Antibody Fv mutants against Plasmodium falciparum merozoite surface protein P12

Target, the P12 6-Cys domain: KVKGCDFTTSESTIFSKGYSINEISNKSSNNQQDIVCTVKAHANDLIGFKCPSNYSVEPHDCFVSAFNLSGKNENLENKLKLTNIIMDHYNNTFYSRLPSLISDNWKFFCVCSKDNEKKLVFTVEASISSS

Starting Fv, with heavy (HC) and light (LC) chains each numbered sequentially: VH: QVQLVQSGAEVKKPGASVKVSCKASGYTLDDFNINWMRQAPGQGLEWMGWILGKIEMATYADKFQGRVTFTLDTSISTAYMELSRLRSDDTAVYYCARQKDASDDTTDFDIWGQGTLVTVSS VL: DVVMTQSPLSLPVTLGQPASISCRSSQSLEGSDDDDDLHWYLQKPGQSPQLLIYEVSKRFSGVPDRFSGSGSGTDFTLKISRVEAEDVGVYYCMQDEYPPKTFGQGTKLEIK

Co-folded model of the target and the binder:
Amino acid sequence: KVKGCDFTTSESTIFSKGYSINEISNKSSNNQQDIVCTVKAHANDLIGFKCPSNYSVEPHDCFVSAFNLSGKNENLENKLKLTNIIMDHYNNTFYSRLPSLISDNWKFFCVCSKDNEKKLVFTVEASISSS
Amino acid sequence: QVQLVQSGAEVKKPGASVKVSCKASGYTLDDFNINWMRQAPGQGLEWMGWILGKIEMATYADKFQGRVTFTLDTSISTAYMELSRLRSDDTAVYYCARQKDASDDTTDFDIWGQGTLVTVSS
Amino acid sequence: DVVMTQSPLSLPVTLGQPASISCRSSQSLEGSDDDDDLHWYLQKPGQSPQLLIYEVSKRFSGVPDRFSGSGSGTDFTLKISRVEAEDVGVYYCMQDEYPPKTFGQGTKLEIK
């Protein structure tokens, strides 16, 4: 499975983690906190996520851009050399492949957003290549 | 002129909540995030967290998790910080400061609000 | 959390003389591809902090060239070549490499 987060179903056939409609909806939850879905990834891993219908993705061009932990917008093509970036805005599904060599630990995230709903945060933790 | 203007000083009793506003003028929130800091009397600066300028999504320092909430009203270019269950050691001047959202521009906290004194006394 | 330790905490200086402020981090601030995320701020009496130096050594717009920053890894220094009366206040270093962002304790610069 792709190392990633499906914010449309708890039983994803594509992504390693999934979330039900009840978990993401404000009207079925007492908890108003954003949902943070984190995947741990290594060199050459395929990563991705899926936002629910009528949610927007921020940055709009994830994974060309993504947020770092300071909330700053990183250009991943220039800095982290992600490859095979797929941005399917029609199906709200996004993929990329981590590079074959990761020279440092890094973390970044993208957000599925809709007015008056919890933010759905996809976070990647990529570990330095040990060899 | 680019500035952040904060709401006025507040006096609160322990257990209460306080909500501080931070209004941006002279720029658009789209390209900046708001960070919140505080400074107890005679003490140094302490970072509390940030909120994104484009969407209402925030991160809090562990110390404040569960007691602080950052919100954003983009229609009036205003960020808010609400701290609940106040204690006497929350007495401090609270600051907002802007942060560029681009990673290649590191002139962070180039503009600060004037500060809001919150006094918590019984 | 990364602990930022400043020295001295109190710095009385004669007008026109140089001043130097040290900032040490509990772990290296070197990232893989950028300058160290270490910044310096000045809080003048009764005012909000203001940005002086960003990314170790870059002067913010309008900051006089008598201010300079240097260092790498865990050791950083702010220097003022000739102290003027307007330089009085508390100087803070801050790191932004590792969350949470953390400030040094501050160095209070005063005129003797």

All structures and outcomes here come from prediction rather than measurement.

1. The first mutant has proline in place of HC Lys100 and leucine in place of HC Asp101. The original residues hydrogen-bond through their backbones to target Lys72 and Asn73, respectively. The pair is predicted to be about neutral, and the starting Fv remains the working design. Leu101 keeps its backbone bond, whereas Pro100 only grazes Lys72. Elsewhere, a new salt bridge from HC Lys54 to target Glu58 may offset hydrogen bonds lost by HC Gln99 and HC Ser103.

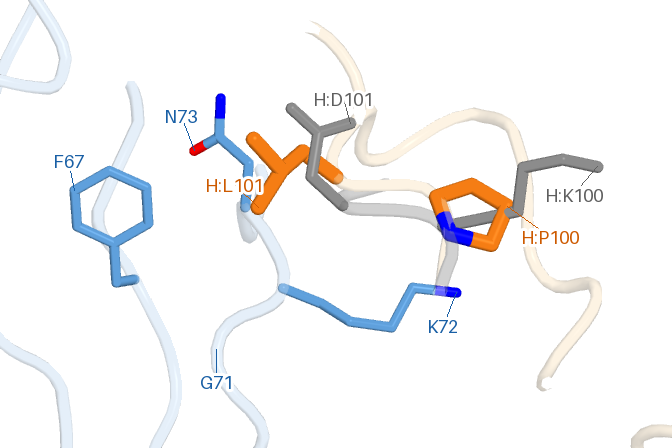
Proline in place of HC Lys100 and leucine in place of HC Asp101, with old side chains gray, new ones orange, and target Phe67, Gly71, Lys72 and Asn73 blue. Dashes in these pictures mark polar contacts in a single prediction; only those that persist from model to model count as bonds in the text.

2. The same two HC changes are joined by threonine in place of LC Ser32, which rests against target Asp104. Predicted binding goes up, and all three changes enter the working design. Thr32 lies against target Trp106, and neighbouring LC Asp33 gains contact with target Lys79. Only the threonine separates this mutant from the first, so it accounts for the gain in this background, perhaps because its extra methyl group suits an aromatic surface.

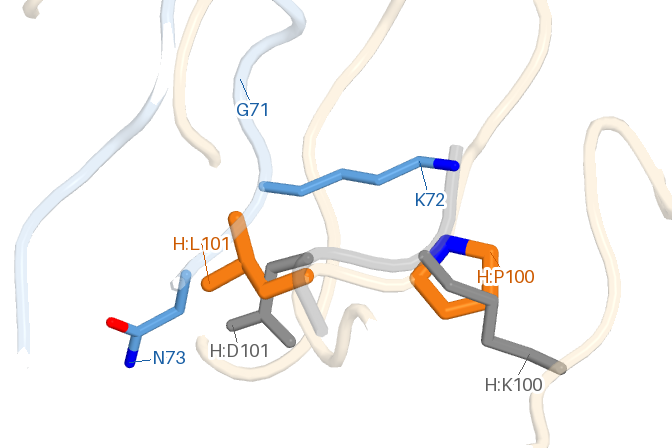
Proline in place of HC Lys100 and leucine in place of HC Asp101, beside target Gly71, Lys72 and Asn73.

3. This mutant has methionine in place of HC Leu52, aspartate in place of HC Glu56 and arginine in place of HC Gln99. On the target, Leu52 contacts Phe67, Glu56 brushes Asp34 and Lys119, and Gln99 lies against Lys72. The combination is computed to be strongly unfavourable and is dropped. Met52 still meets Phe67 and Asp56 has no lasting contact, while Arg99 brings a positive charge close to Lys72. Repulsion at this closely packed position is a likely cause, although no change is isolated.

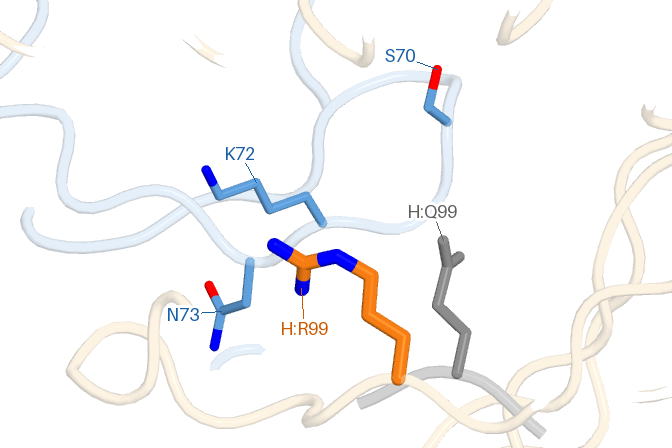
Arginine in place of HC Gln99, beside target Ser70, Lys72 and Asn73.

4. Leucine in place of HC Met57 accompanies serine in place of HC Gln99. The methionine touches target Phe109 and Val121, and the glutamine touches target Lys72. Under this mutant, the modelled interaction is essentially unaffected, and the working design stands. Leu57 keeps both hydrophobic contacts. The short Ser99 scarcely reaches Lys72, but a new backbone bond from HC Pro100 to that lysine may compensate.

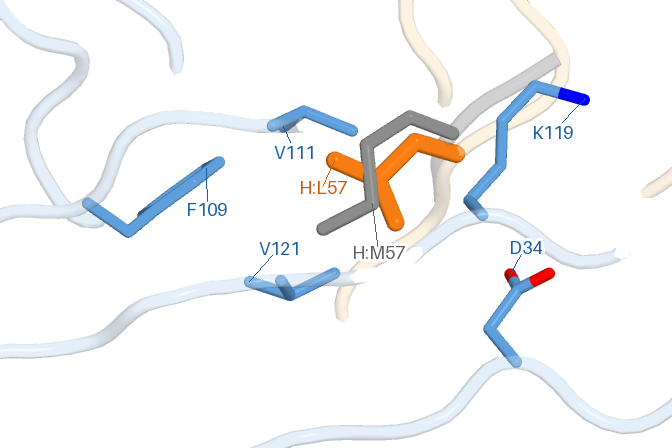
Leucine in place of HC Met57, among target Phe109, Val111, Lys119 and Val121.

5. Asparagine in place of HC Trp50 is paired with leucine in place of HC Ile55. The tryptophan hydrogen-bonds to the backbone of target Leu69 and Ser70 and covers both, along with Gly71 and Phe109; the isoleucine meets target Glu58, Val111 and Ser113. The prediction is a much worse binder, and neither change is kept. The pose shifts, Asn50 retains only the bond to Ser70, and Leu55 settles against target Phe67, Val111 and Lys119. Loss of the broad indole surface probably contributes.

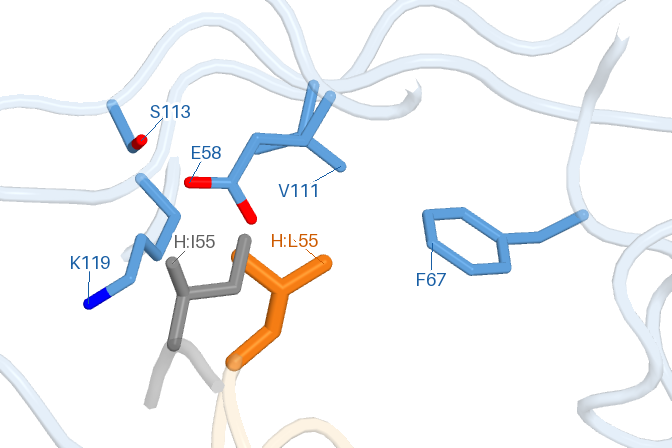
Leucine in place of HC Ile55, among target Glu58, Phe67, Val111, Ser113 and Lys119.

6. Starting from those same contacts, this mutant has tyrosine in place of HC Trp50 and valine in place of HC Ile55. Predicted binding falls sharply, and the working design stands. The Fv adopts a different pose, in which Tyr50 bonds to and touches target Leu69 and Ser70 but misses Gly71 and Phe109. Val55 meets target Phe109, Val111, Lys119 and Val121. The two smaller side chains may be unable to hold the original fit, though their effects cannot be separated.

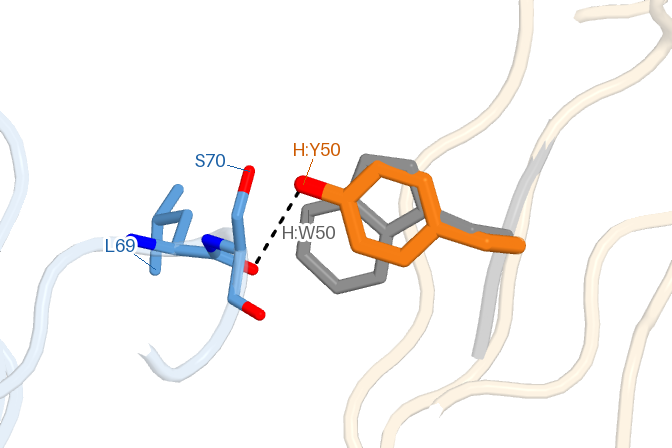
Tyrosine in place of HC Trp50, beside target Leu69 and Ser70, with the old binder laid onto the new pose.

7. Aspartate in place of HC Glu56 comes with leucine in place of LC Pro99. The glutamate skims target Asp34 and Lys119, and the proline sits against target Leu69. The pair is modelled as unfavourable and is set aside. Asp56 remains peripheral and Leu99 still meets Leu69, so the direct contacts explain little. Proline's rigidity may help shape its loop, and HC Lys54, Ile55 and Met57 each lose some packing.

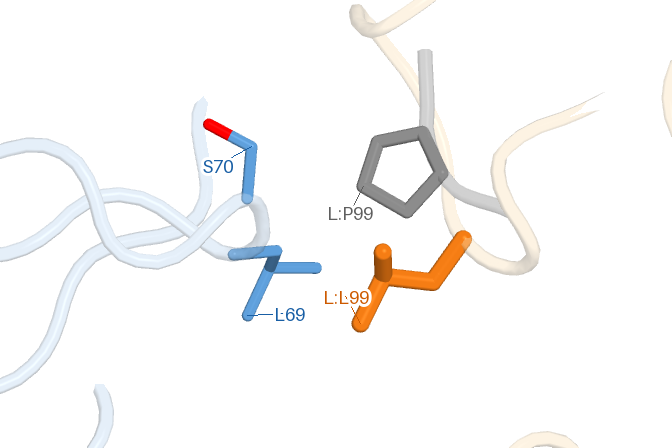
Leucine in place of LC Pro99, beside target Leu69 and Ser70.

8. This mutant has arginine in place of HC Lys54 and phenylalanine in place of LC Lys101. Lys54 lies against target Glu58 in a salt bridge, while Lys101 touches target Ser70 and hydrogen-bonds to its backbone. Interaction with the target is expected to be disfavoured, and neither change is retained. Arg54 keeps the bridge without the packing. Phe101 touches Ser70, but its ring cannot supply the hydrogen bond, and HC Trp50 loses its hold on target Leu69. A looser grip on this target loop is a plausible cause.

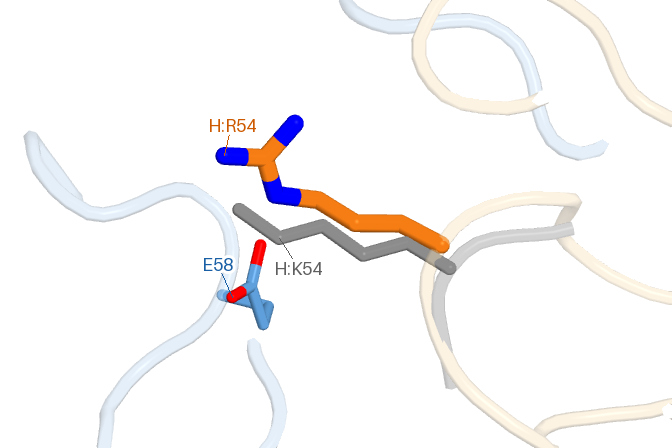
Arginine in place of HC Lys54, beside target Glu58.

9. Asparagine in place of HC Ala102 accompanies alanine in place of HC Ser103. The original alanine grazes target Lys72, and the serine hydrogen-bonds to the backbone of target Asn73. The prediction is a better binder, and both changes join the working design. Asn102 makes only glancing contact, but Ala103 bonds backbone to backbone with Asn73 and rests on target Glu74. HC Leu101 gains packing against target Phe67 and Asn73, and the backbone of HC Asp105 bonds to Lys72. Together, the changes appear to seat the loop better along this target strand.

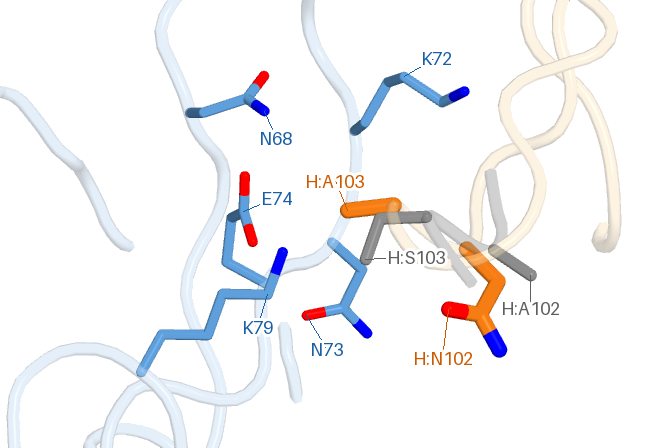
Asparagine in place of HC Ala102 and alanine in place of HC Ser103, beside target Lys72, Asn73 and Glu74.

10. The changes are glutamate in place of HC Gln99, glutamate in place of LC Asp33 and phenylalanine in place of LC Pro99. On the target, Gln99 touches Lys72, Asp33 forms a salt bridge with Lys79, and Pro99 touches Leu69. Computed binding goes down, and none is kept. Glu33 retains its bridge and reaches target Trp106 but approaches the like charge of target Glu74, while Phe99 hardly meets Leu69. Glu99 touches Lys72 without forming a salt bridge, and HC Asp108 loses its own bridge to that lysine. Any of these effects could contribute.

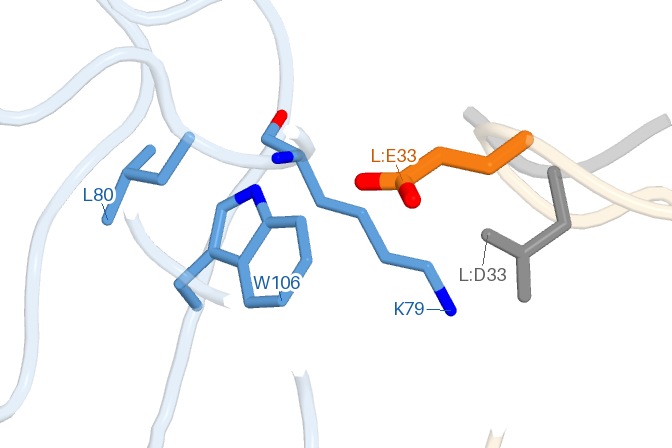
Glutamate in place of LC Asp33, near target Lys79, Leu80 and Trp106.

11. Histidine in place of HC Lys54 is paired with lysine in place of LC Asp96. The original lysine bridges to target Glu58, and the aspartate hydrogen-bonds to target Ser70. The pair has no clear predicted effect, and the working design stands. Both interactions disappear, and Lys96 sits near the like charge of target Lys72. The contacts do not readily explain this tolerance, although new hydrogen bonds from HC Gln99 and Pro100 may help.

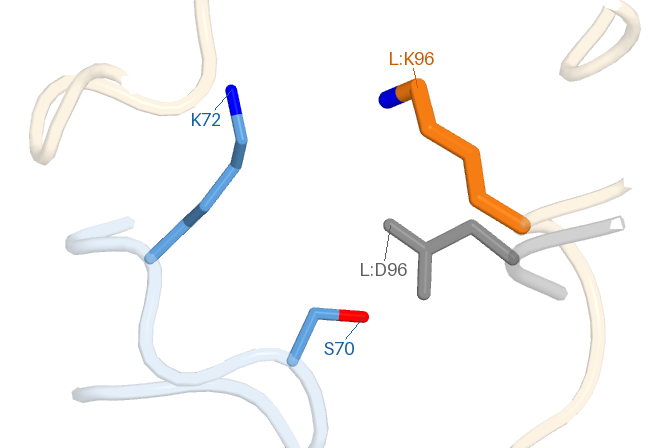
Lysine in place of LC Asp96, near target Ser70 and Lys72.

12. This mutant has asparagine in place of HC Glu56 and serine in place of both HC Gln99 and HC Leu101. On the target, Glu56 brushes Lys119, Gln99 touches Lys72, and Leu101 contacts Phe67 and Asn73, pairing with the latter's backbone. The modelled interaction is largely unaffected, and the changes are not carried forward. Asn56 stays marginal and the serines give up the packing, but Ser101 keeps the backbone bond and HC Pro100 gains one to Lys72. This stretch seems to depend more on its main chain than on its side chains.

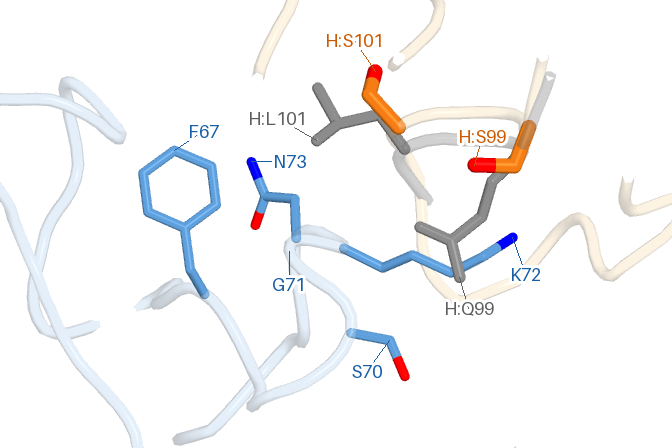
Serine in place of HC Gln99 and HC Leu101, near target Phe67, Lys72 and Asn73.

13. Methionine in place of HC Leu52 comes with aspartate in place of LC Gly31. The leucine lies against target Phe67 and Gly71, and the glycine skims target Asp104. The mutant is predicted to be a better binder and becomes the working design. Met52 keeps both contacts, while Asp31 sits near the like charge of Asp104. LC Asp34 gains a salt bridge to target Lys79 as HC Lys54 loses its bridge to target Glu58. A more adaptable methionine or a repositioned LC loop might help, but the contacts offer no clear explanation.

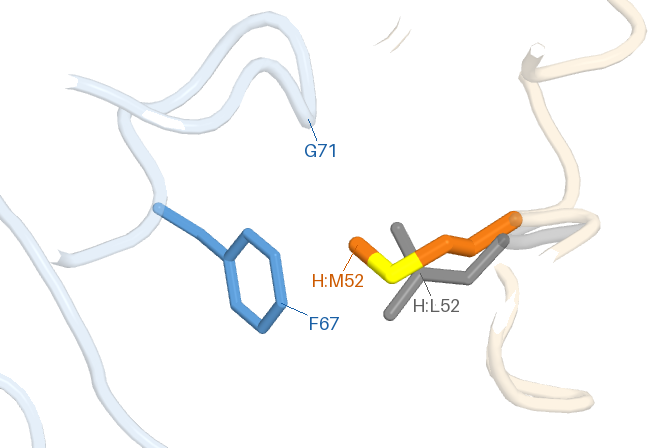
Methionine in place of HC Leu52, beside target Phe67 and Gly71.

14. Arginine in place of HC Asp105 accompanies valine in place of LC Pro99. The aspartate's backbone bonds to target Lys72, and the proline rests on target Leu69. Predicted binding goes down, and neither change is kept. Val99 still meets Leu69, but Arg105 has no stable contact, and the salt bridges from HC Asp108 to Lys72 and from LC Asp34 to target Lys79 are lost. The charge reversal may unsettle the acidic loop that holds Lys72, though losing the proline could also matter.

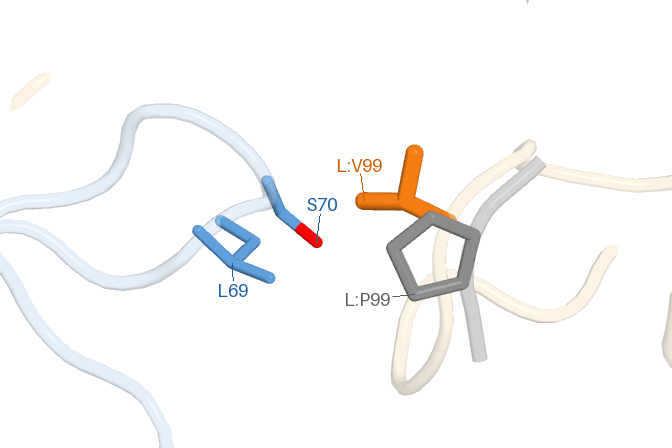
Valine in place of LC Pro99, beside target Leu69 and Ser70.

The best design is mutant 13, which has a confidently modelled interface and is predicted to bind far better than the starting Fv. It carries HC Met52, Pro100, Leu101, Asn102 and Ala103, with LC Asp31 and Thr32.

Final sequence: VH: QVQLVQSGAEVKKPGASVKVSCKASGYTLDDFNINWMRQAPGQGLEWMGWIMGKIEMATYADKFQGRVTFTLDTSISTAYMELSRLRSDDTAVYYCARQPLNADDTTDFDIWGQGTLVTVSS VL: DVVMTQSPLSLPVTLGQPASISCRSSQSLEDTDDDDDLHWYLQKPGQSPQLLIYEVSKRFSGVPDRFSGSGSGTDFTLKISRVEAEDVGVYYCMQDEYPPKTFGQGTKLEIK

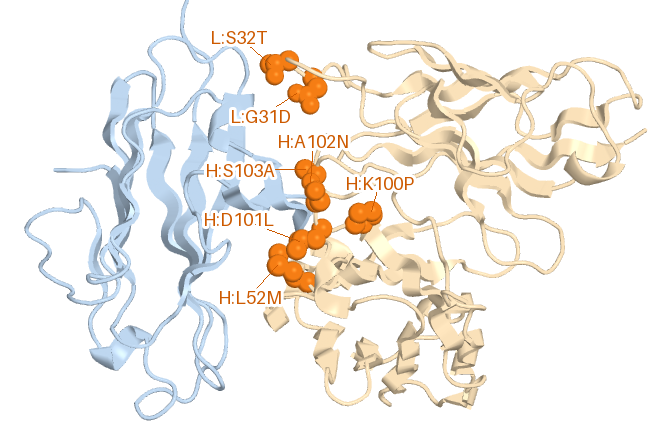
The final complex, with the target pale blue, the binder pale orange and side chains that differ from the start as orange spheres.

The predictions favour a binder that grips target Leu69 through Glu74, largely by its backbone. Tryptophan at HC 50 supplies both hydrogen bonding and a broad ring, supported by HC Asn33 on target Gly71 and LC Pro99 on target Leu69. Hydrophobic side chains at HC 52, 55 and 57 cover target Phe67, Phe109 and Val111. HC 101 and 103 pair with the backbone of target Asn73; position 101 tolerates varied side chains, while Ala103 is favoured together with Asn102. Acidic HC Asp108 and LC Asp34 meet target Lys72 and Lys79, and threonine is preferred to serine at LC 32. The predictions disfavour mutants that replace HC Trp50 and Ile55 together, remove LC Pro99, put phenylalanine at LC 101, or put arginine at HC 99 or 105, although each of these cautions rests on changes made in combination.